The target is 7,8-dihydroneopterin aldolase from the Terrabacteria group.

Target sequence: MTDRLVLSGMRFFAYHGVLPEERAQGQEFLVDVELESDLQKSARRDALELTVDYRRAYEIVKTVMEGDPQNLIETLAESIAAKVLALDRVTGVTVRVRKPQVRLPGPVDYSGVEIRRERRQP

Starting binder sequence: SLEELEKLAEKKLEKAIKKALKKDKKDAYRIFFKGMRKLFKEVAKRIKRENGGELSEKEQRRFYRRLHRRAKEKFEKELEEQ

Computed backbone of the complex, before any changes:
């Protein structure tokens, strides 16, 4: 079990999707990111410079979500994961991208993807 | 005309912004995005009815994204000033 820093409920209005109405009119997306890192050193020393820079992680998410429209939400999640894994002290990441306004024949709160990627060991 | 529809849509978006600004920051964004999405769906139906056909996908994308950009800038400016 690895320590995790959590960014939950990041909300964006964007134009991702394959349907013409999604590309034209847009919709809301919810993004969660969990950053795996050893937080013990920063916690014991109360040292900001030893922890994961979650502000940089937020900016990565914002840039991807507000960037060029993509067809699939797993493409968004993959791009976010790859970029977040490049941050110092991040050894793994879980990314969730959800569409809360999905239309299906029955009641559904949202559709979404959740992926986990980890840094490749040297 | 598309220009008349755009002016009407902007007027309704200003109402949506005022409604959203009555809430705290987290709920304000949710309410603003929800209002904008509902408005864009209504506008799409009106374009389809009144044009007898539809604008090209490219023209519609530009129309909605222009409205979104302007409304978001205004919403965020007013939210910050609160």
């Amino acid at each position: 079990m690895t320590d995790r820093l959590v960014l939950s409920g990041m909300r964006f209005f964007a134009y991702h999707g394959v349907l013409p109405e999604e590309r034209a009119q847009g919709q809301e997306f919810l993004v969660d990111v969990e950053l795996e890192s050893d937080l013990q050193k920063s916690a014991r020393r109360d040292a900001l410079e030893l922890t994961v820079d979650y502000r940089r992680a937020y900016e990565i998410v914002k840039t991807v979500m507000e960037g060029d429209p993509q067809n699939l939400i797993e493409t968004l999640a993959e791009s976010i994961a790859a970029k977040v894994l490049a941050l110092d002290r991040v050894t793994g990441v879980t990314v969730r991208v959800r569409k809360p306004q999905v239309r299906l024949p029955g009641p559904v709160d949202y559709s979404g993807v959740e992926i986990r990627r980890e840094r490749r060991q040297p | 005309s598309l220009e008349e529809l755009e002016k009407l849509a902007e007027k309704k978006l200003e109402k949506a912004i005022k409604k959203a600004l009555k809430k705290d920051k987290k709920d304000a964004y949710r309410i603003f995005f929800k209002g904008m999405r509902k408005l864009f769906k209504e506008v799409a139906k009106r374009i389809k009815r009144e044009n007898g056909g539809e604008l090209s996908e490219k023209e519609q994308r530009r129309f909605y994204r222009r409205l979104h950009r302007r409304a978001k800038e205004k919403f965020e400016k007013e939210l910050e000033e609160q």

Every structure here, and the effect of every mutation, comes from computational prediction rather than measurement.

## R61V and Y64F

We begin on the binder's third helix, with R61V and Y64F. Arg61 lies against the target's Arg23 and Ala24, and Tyr64 against its Ala24 and Gln25. With both mutations, the complex is predicted to form more readily, and this candidate becomes the running best.

Val61 touches only Ala24, while Phe64 keeps both of the tyrosine's partners. Removing a positive charge beside Arg23 plausibly relieves repulsion, though we cannot divide the credit between the mutations.

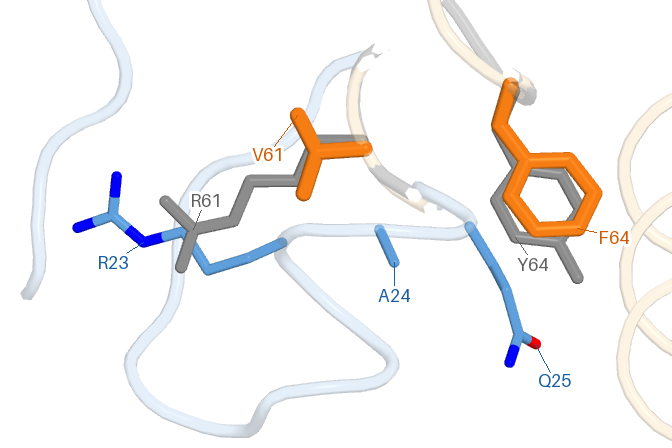
R61V and Y64F beside target Arg23, Ala24 and Gln25, with old side chains gray, new ones orange and target residues blue. Dashes in these pictures mark polar contacts in a single prediction; the discussion ignores those that don't recur across predictions.

## K41R

On the second helix, K41R replaces a lysine that just grazes the target's Gln25. This mutation has essentially no effect on predicted binding, so we keep the lysine.

Arg41 sits near the target's Arg103, another positive charge. The swap conserves charge at a peripheral position, which may be why it matters so little.

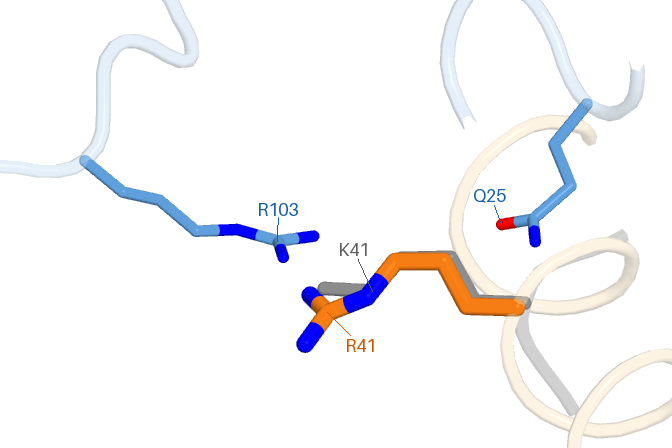
K41R with target Gln25 and Arg103.

## E57P and R65P

Next, E57P and R65P put prolines into the third helix. Glu57 touches the target's Pro20, while Arg65 rests on its Tyr15 and hydrogen-bonds to the backbone of its Arg23. Predicted binding after these mutations is sharply reduced.

The candidate cannot be placed reliably on the target. Proline lacks the amide hydrogen that a helix needs, so either mutation could distort this stretch.

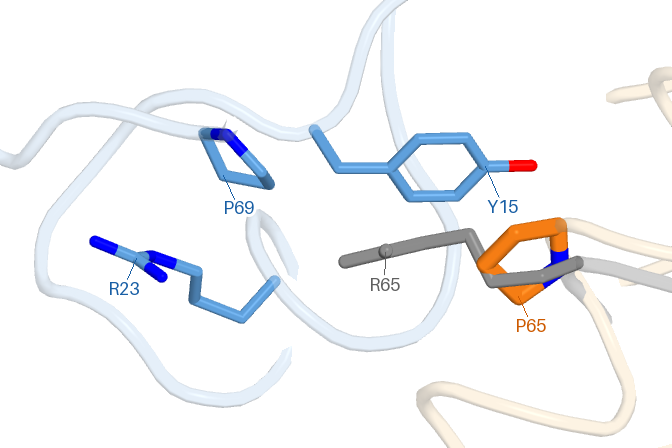
R65P with target Tyr15, Arg23 and Pro69.

## E57R and R65E

E57R and R65E reverse the charges at the same positions, where the binder meets the target's Pro20, Tyr15 and Arg23. The predicted verdict on binding: much worse.

Arg57 still reaches Pro20, but Glu65 only brushes Tyr15 and loses the backbone hydrogen bond. Glutamate cannot donate to a backbone carbonyl, a likely cost, although the mutation at 57 may contribute too.

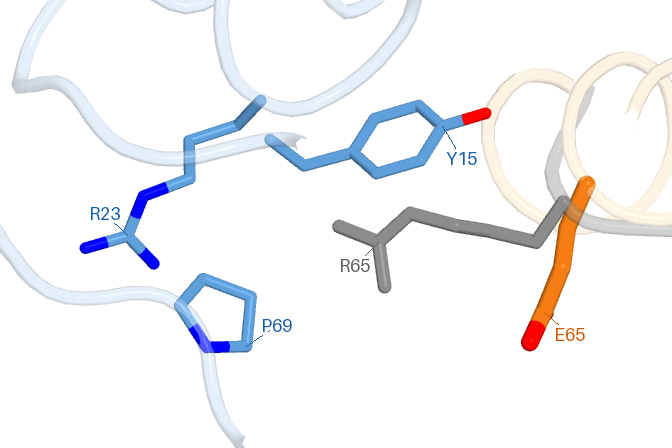
R65E with target Tyr15, Arg23 and Pro69.

## R37T

R37T shortens a second-helix residue that spans the target's Phe13, Gln27 and Gln101. Modelled binding by this variant trails that of the running best.

Thr37 keeps Gln27 and Gln101 but leaves Phe13, and the binder's Lys41 gains a hydrogen bond to Gln101. Perhaps threonine is too small to fill the space, and its branching near the backbone suits a helix poorly.

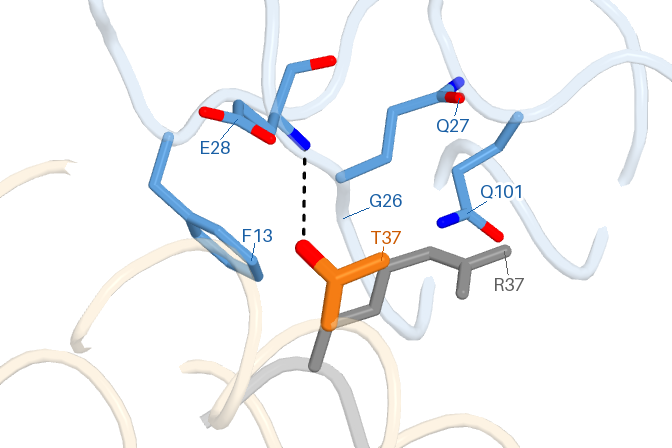
R37T with target Phe13, Gln27 and Gln101.

## R37D and H68F

Now we pair R37D with H68F. Arg37 lies against the target's Phe13, Gln27 and Gln101; His68, on the third helix, touches its Phe13 and Tyr15 and hydrogen-bonds to the latter. With these mutations, the complex is expected to form far less readily.

No dependable binding geometry emerges. Aspartate is short and acidic, and phenylalanine cannot make histidine's hydrogen bond, so either could be responsible.

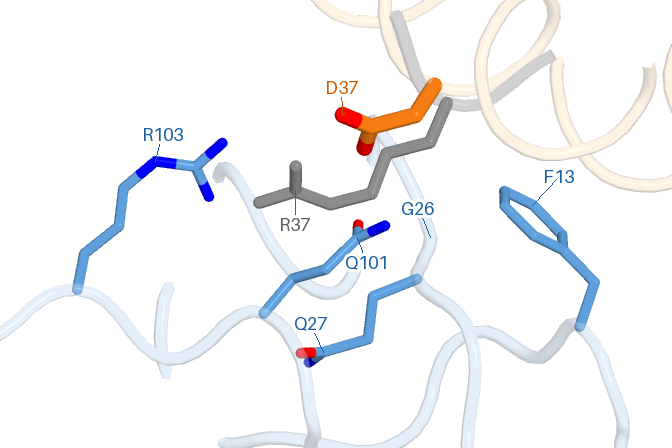
R37D with target Phe13, Gln27, Gln101 and Arg103.

## R65H

R65H puts a ring in place of the arginine that contacts the target's Tyr15 and the backbone of its Arg23. Introduced alone, it leaves predicted binding about the same, and the running best stands.

His65 preserves both the contact and the hydrogen bond. That suggests this position needs a donor with some bulk more than a full positive charge.

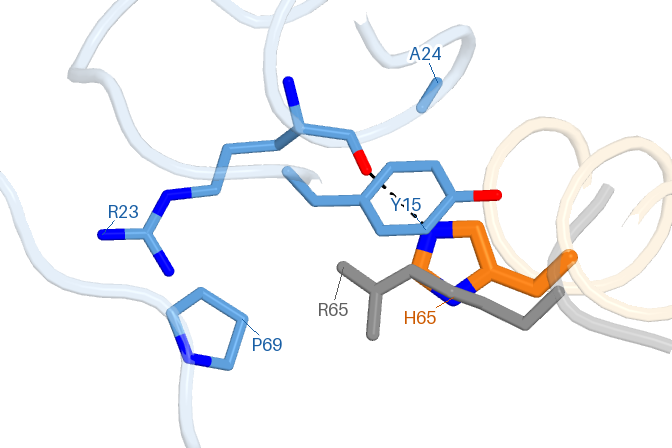
R65H with target Tyr15, Arg23 and Ala24.

## R30Q and V61D

This candidate combines R30Q and V61D. Arg30, on the second helix, lies against the target's similarly charged Arg11, and Val61 touches its Ala24. Computed binding after the pair drops steeply.

The model finds no convincing placement. Both mutations look sensible by charge alone, given the target's Arg11 and Arg23. But aspartate is a poor helix former and a poor partner for alanine's methyl group, which may outweigh that. We cannot separate its effect from Gln30's.

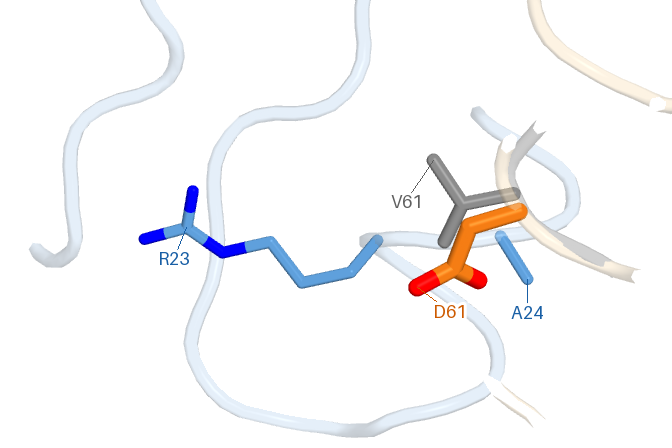
V61D near target Arg23 and Ala24, with the variant laid onto the earlier design's pose.

## F40Q

F40Q exchanges an aromatic ring for an amide on the second helix, where Phe40 rests against the target's Gln25. The computed verdict: binding is greatly weakened.

This single mutation leaves the binder's position on the target uncertain. The ring probably supplies a broad nonpolar surface that a flexible, polar glutamine cannot replace.

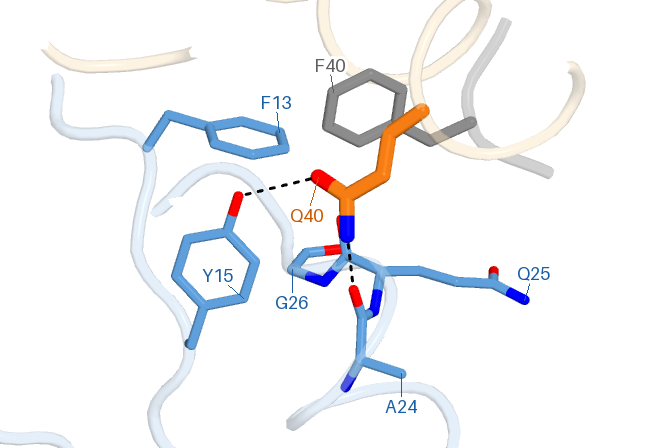
F40Q with target Phe13, Tyr15 and Gln25.

## F33L and R37I

F33L and R37I sit a turn apart on the second helix. Phe33 covers the target's strand residues Arg11, Phe12, Phe13 and Glu28, while Arg37 reaches its Phe13, Gln27 and Gln101. Predicted binding by this variant falls far behind that of the running best.

Leu33 and Ile37 each retain only Phe13. These smaller side chains apparently leave much of the surface uncovered, though neither is tested alone.

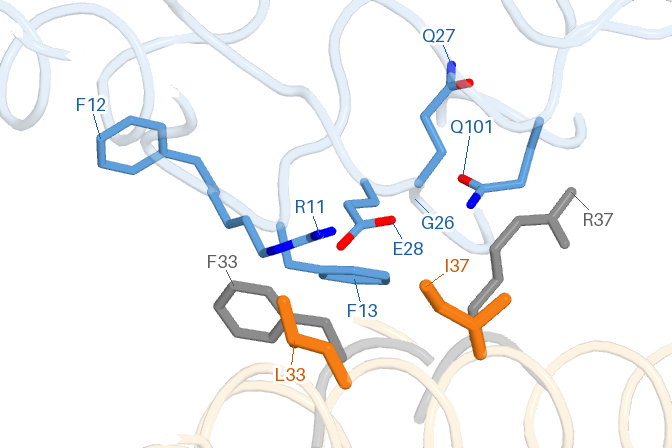
F33L and R37I with target Arg11, Phe12, Phe13, Gln27, Glu28 and Gln101.

## E57K and R65H

Here E57K joins R65H. Glu57 touches the target's Pro20, and Arg65 engages its Tyr15 and Arg23 backbone. If the binder takes both mutations, the complex is predicted to form less readily.

Lys57 and His65 keep all those contacts. Since R65H alone is neutral, suspicion falls on E57K, at least in this combination. The contacts offer no explanation, but extra positive charge on a helix facing Arg23 could be unwelcome.

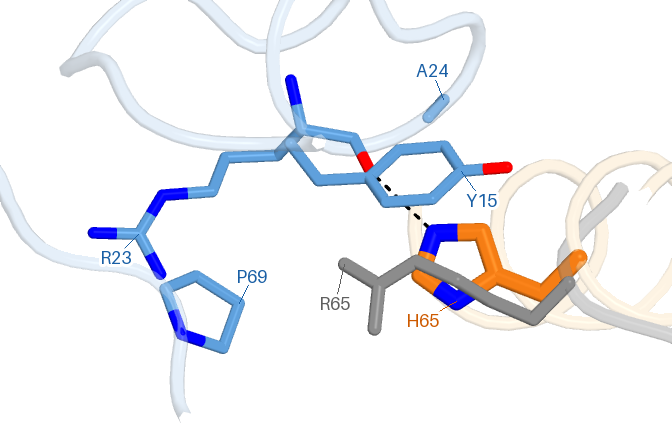
R65H with target Tyr15, Arg23 and Ala24.

## H68M

H68M replaces the histidine that touches the target's Phe13 and Tyr15 and hydrogen-bonds to that tyrosine. In this binder, the mutation impairs predicted binding.

Met68 holds on to Phe13 but loses Tyr15 entirely, and the binder's Met36 also comes away from Phe13. Methionine offers nonpolar bulk, but the position seems to need a polar partner for Tyr15 as well.

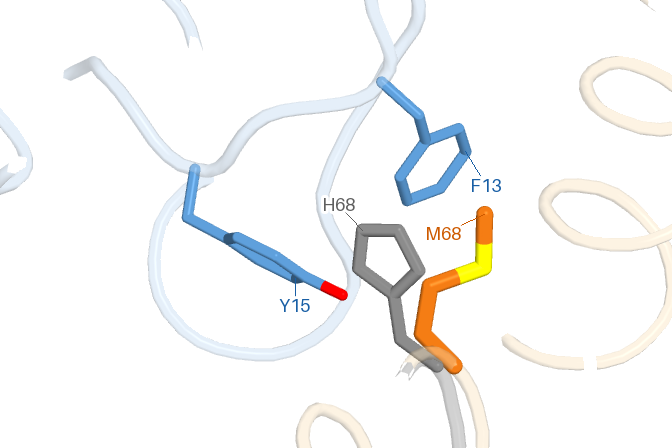
H68M with target Phe13 and Tyr15.

## F40Y and E57L

F40Y adds a hydroxyl to the ring beside the target's Gln25, and E57L puts a nonpolar residue against its Pro20. Modelled binding after these mutations is greatly reduced.

Tyr40 touches Phe13 as well as Gln25, and Leu57 stays on Pro20. Elsewhere, however, the binder's Met36 loses Phe13, and its His68 loses Tyr15, hydrogen bond included. The hydroxyl may crowd these neighbors, although Leu57 could share the blame.

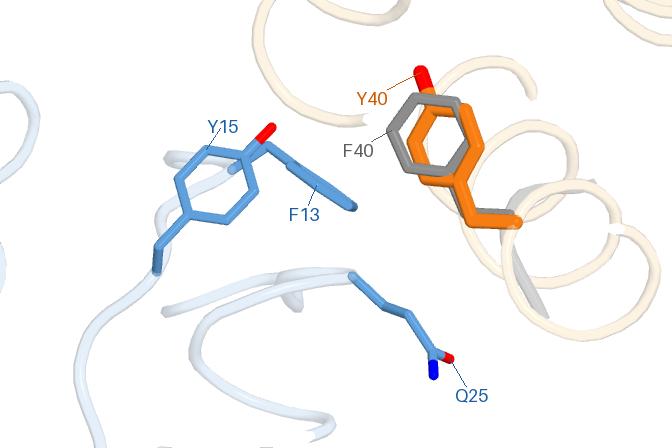
F40Y with target Phe13, Tyr15 and Gln25.

## F33I

F33I changes only the ring lying across the target's Arg11, Phe12, Phe13 and Glu28. The verdict from the prediction: much poorer binding.

Ile33 touches all the same residues, so the list of partners does not explain the drop. Presumably a flat aromatic face fits these strands more closely than a branched side chain can.

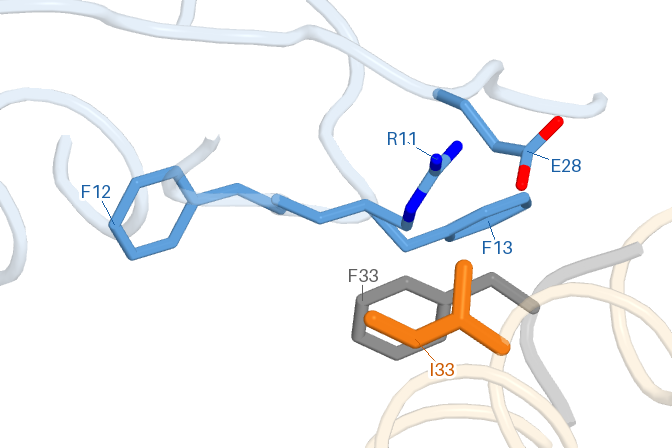
F33I with target Arg11, Phe12, Phe13 and Glu28.

## R30Y and M36G

R30Y and M36G both fall on the second helix, where Arg30 meets the target's Arg11 and Met36 meets its Phe13. This variant's expected binding lags far behind that of the running best.

There is no trustworthy complex to inspect. Glycine removes the side chain against Phe13 and tends to loosen helices, making it a plausible cause, but we cannot clear Tyr30.

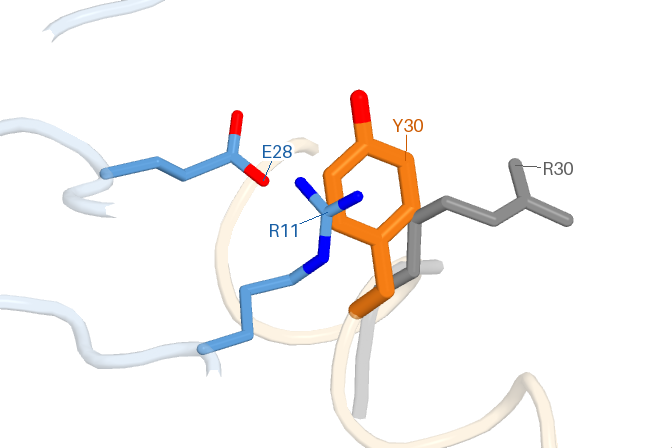
R30Y near target Arg11 and Glu28, with the variant laid onto the earlier design's pose.

## F40W

F40W enlarges the ring that sits against the target's Gln25. With this mutation, the complex is expected to form less readily.

Trp40 touches Phe13 and Gln25 and hydrogen-bonds to Tyr15. Meanwhile, the binder's Arg37 gives up Gln27 and gains a salt bridge to the target's Glu28. New interactions evidently need not mean a better fit; the larger ring may push its neighbors out of place.

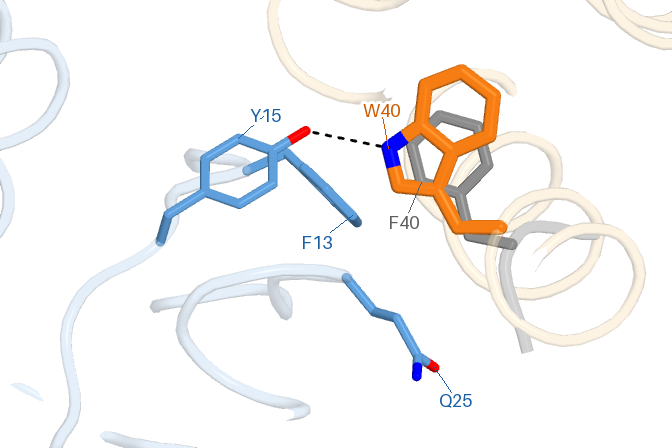
F40W with target Phe13, Tyr15 and Gln25.

## H68V

H68V puts a small, branched residue where histidine contacts the target's Phe13 and hydrogen-bonds to its Tyr15. Predicted binding after this mutation is severely reduced.

The binder has no well-defined position on the target. Valine lacks both the hydrogen-bonding group and methionine's reach, which may explain why it fares worse than H68M.

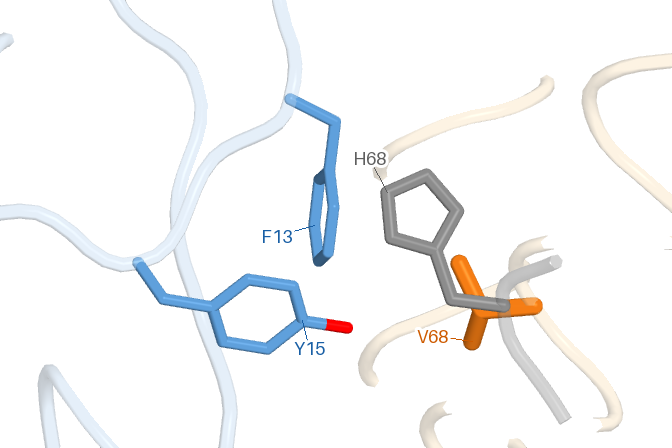
H68V with target Phe13 and Tyr15.

## R37Y

R37Y brings an aromatic ring to the position where arginine meets the target's Phe13, Gln27 and Gln101. The predicted verdict: binding improves, and this candidate becomes the running best.

Tyr37 touches Gln27 and Gln101 but not Phe13, just as threonine does, so contacts alone do not explain their opposite outcomes. A broad ring may fill the space better, and removing arginine may ease repulsion near the target's Arg103.

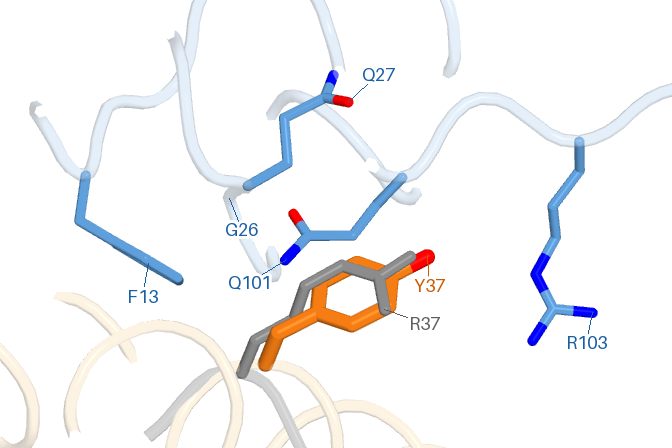
R37Y with target Phe13, Gln27, Gln101 and Arg103.

## What the target wants

The best design overall carries R37Y, R61V and Y64F. It is predicted to bind better than the starting binder, with a confidently modelled interface.

Final sequence: SLEELEKLAEKKLEKAIKKALKKDKKDAYRIFFKGMYKLFKEVAKRIKRENGGELSEKEQVRFFRRLHRRAKEKFEKELEEQ

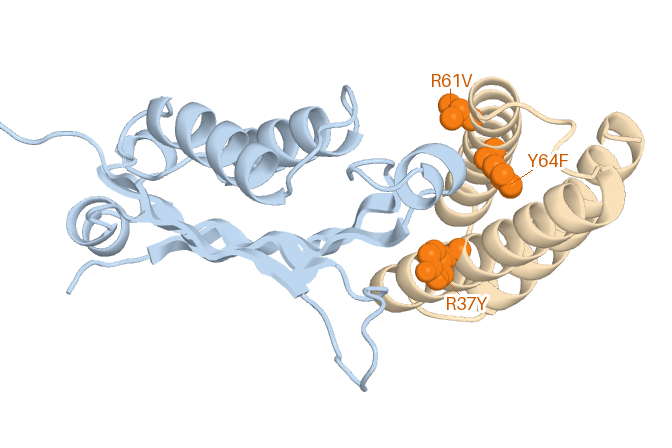
The final complex, with the target pale blue, the binder pale orange and the mutated side chains as orange spheres.

The predictions favor a binder that surrounds the target's Phe13 and Tyr15 with well-fitted rings. On the second helix, they prefer phenylalanine at 33, across the strands, and at 40, against Phe13 and Gln25, where even tryptophan falls short. Tyrosine suits 37, beside Gln27 and Gln101, and Met36 adds nonpolar contact with Phe13.

On the third helix, they favor histidine at 68, hydrogen-bonded to the target's Tyr15, and arginine or histidine at 65, bonded to its Arg23 backbone. Val61 and Phe64, supported only as a pair, provide nonpolar cover for its Ala24. The binder's Lys72 forms a salt bridge with the target's Glu66 but remains untested.

The predictions argue against trading the rings at 33, 40 or 68 for nonaromatic side chains, or shrinking 37 to threonine. Less directly, from paired mutations, they discourage proline or glycine in these helices, positive charge at 57, and acidic residues at 37, 61 or 65.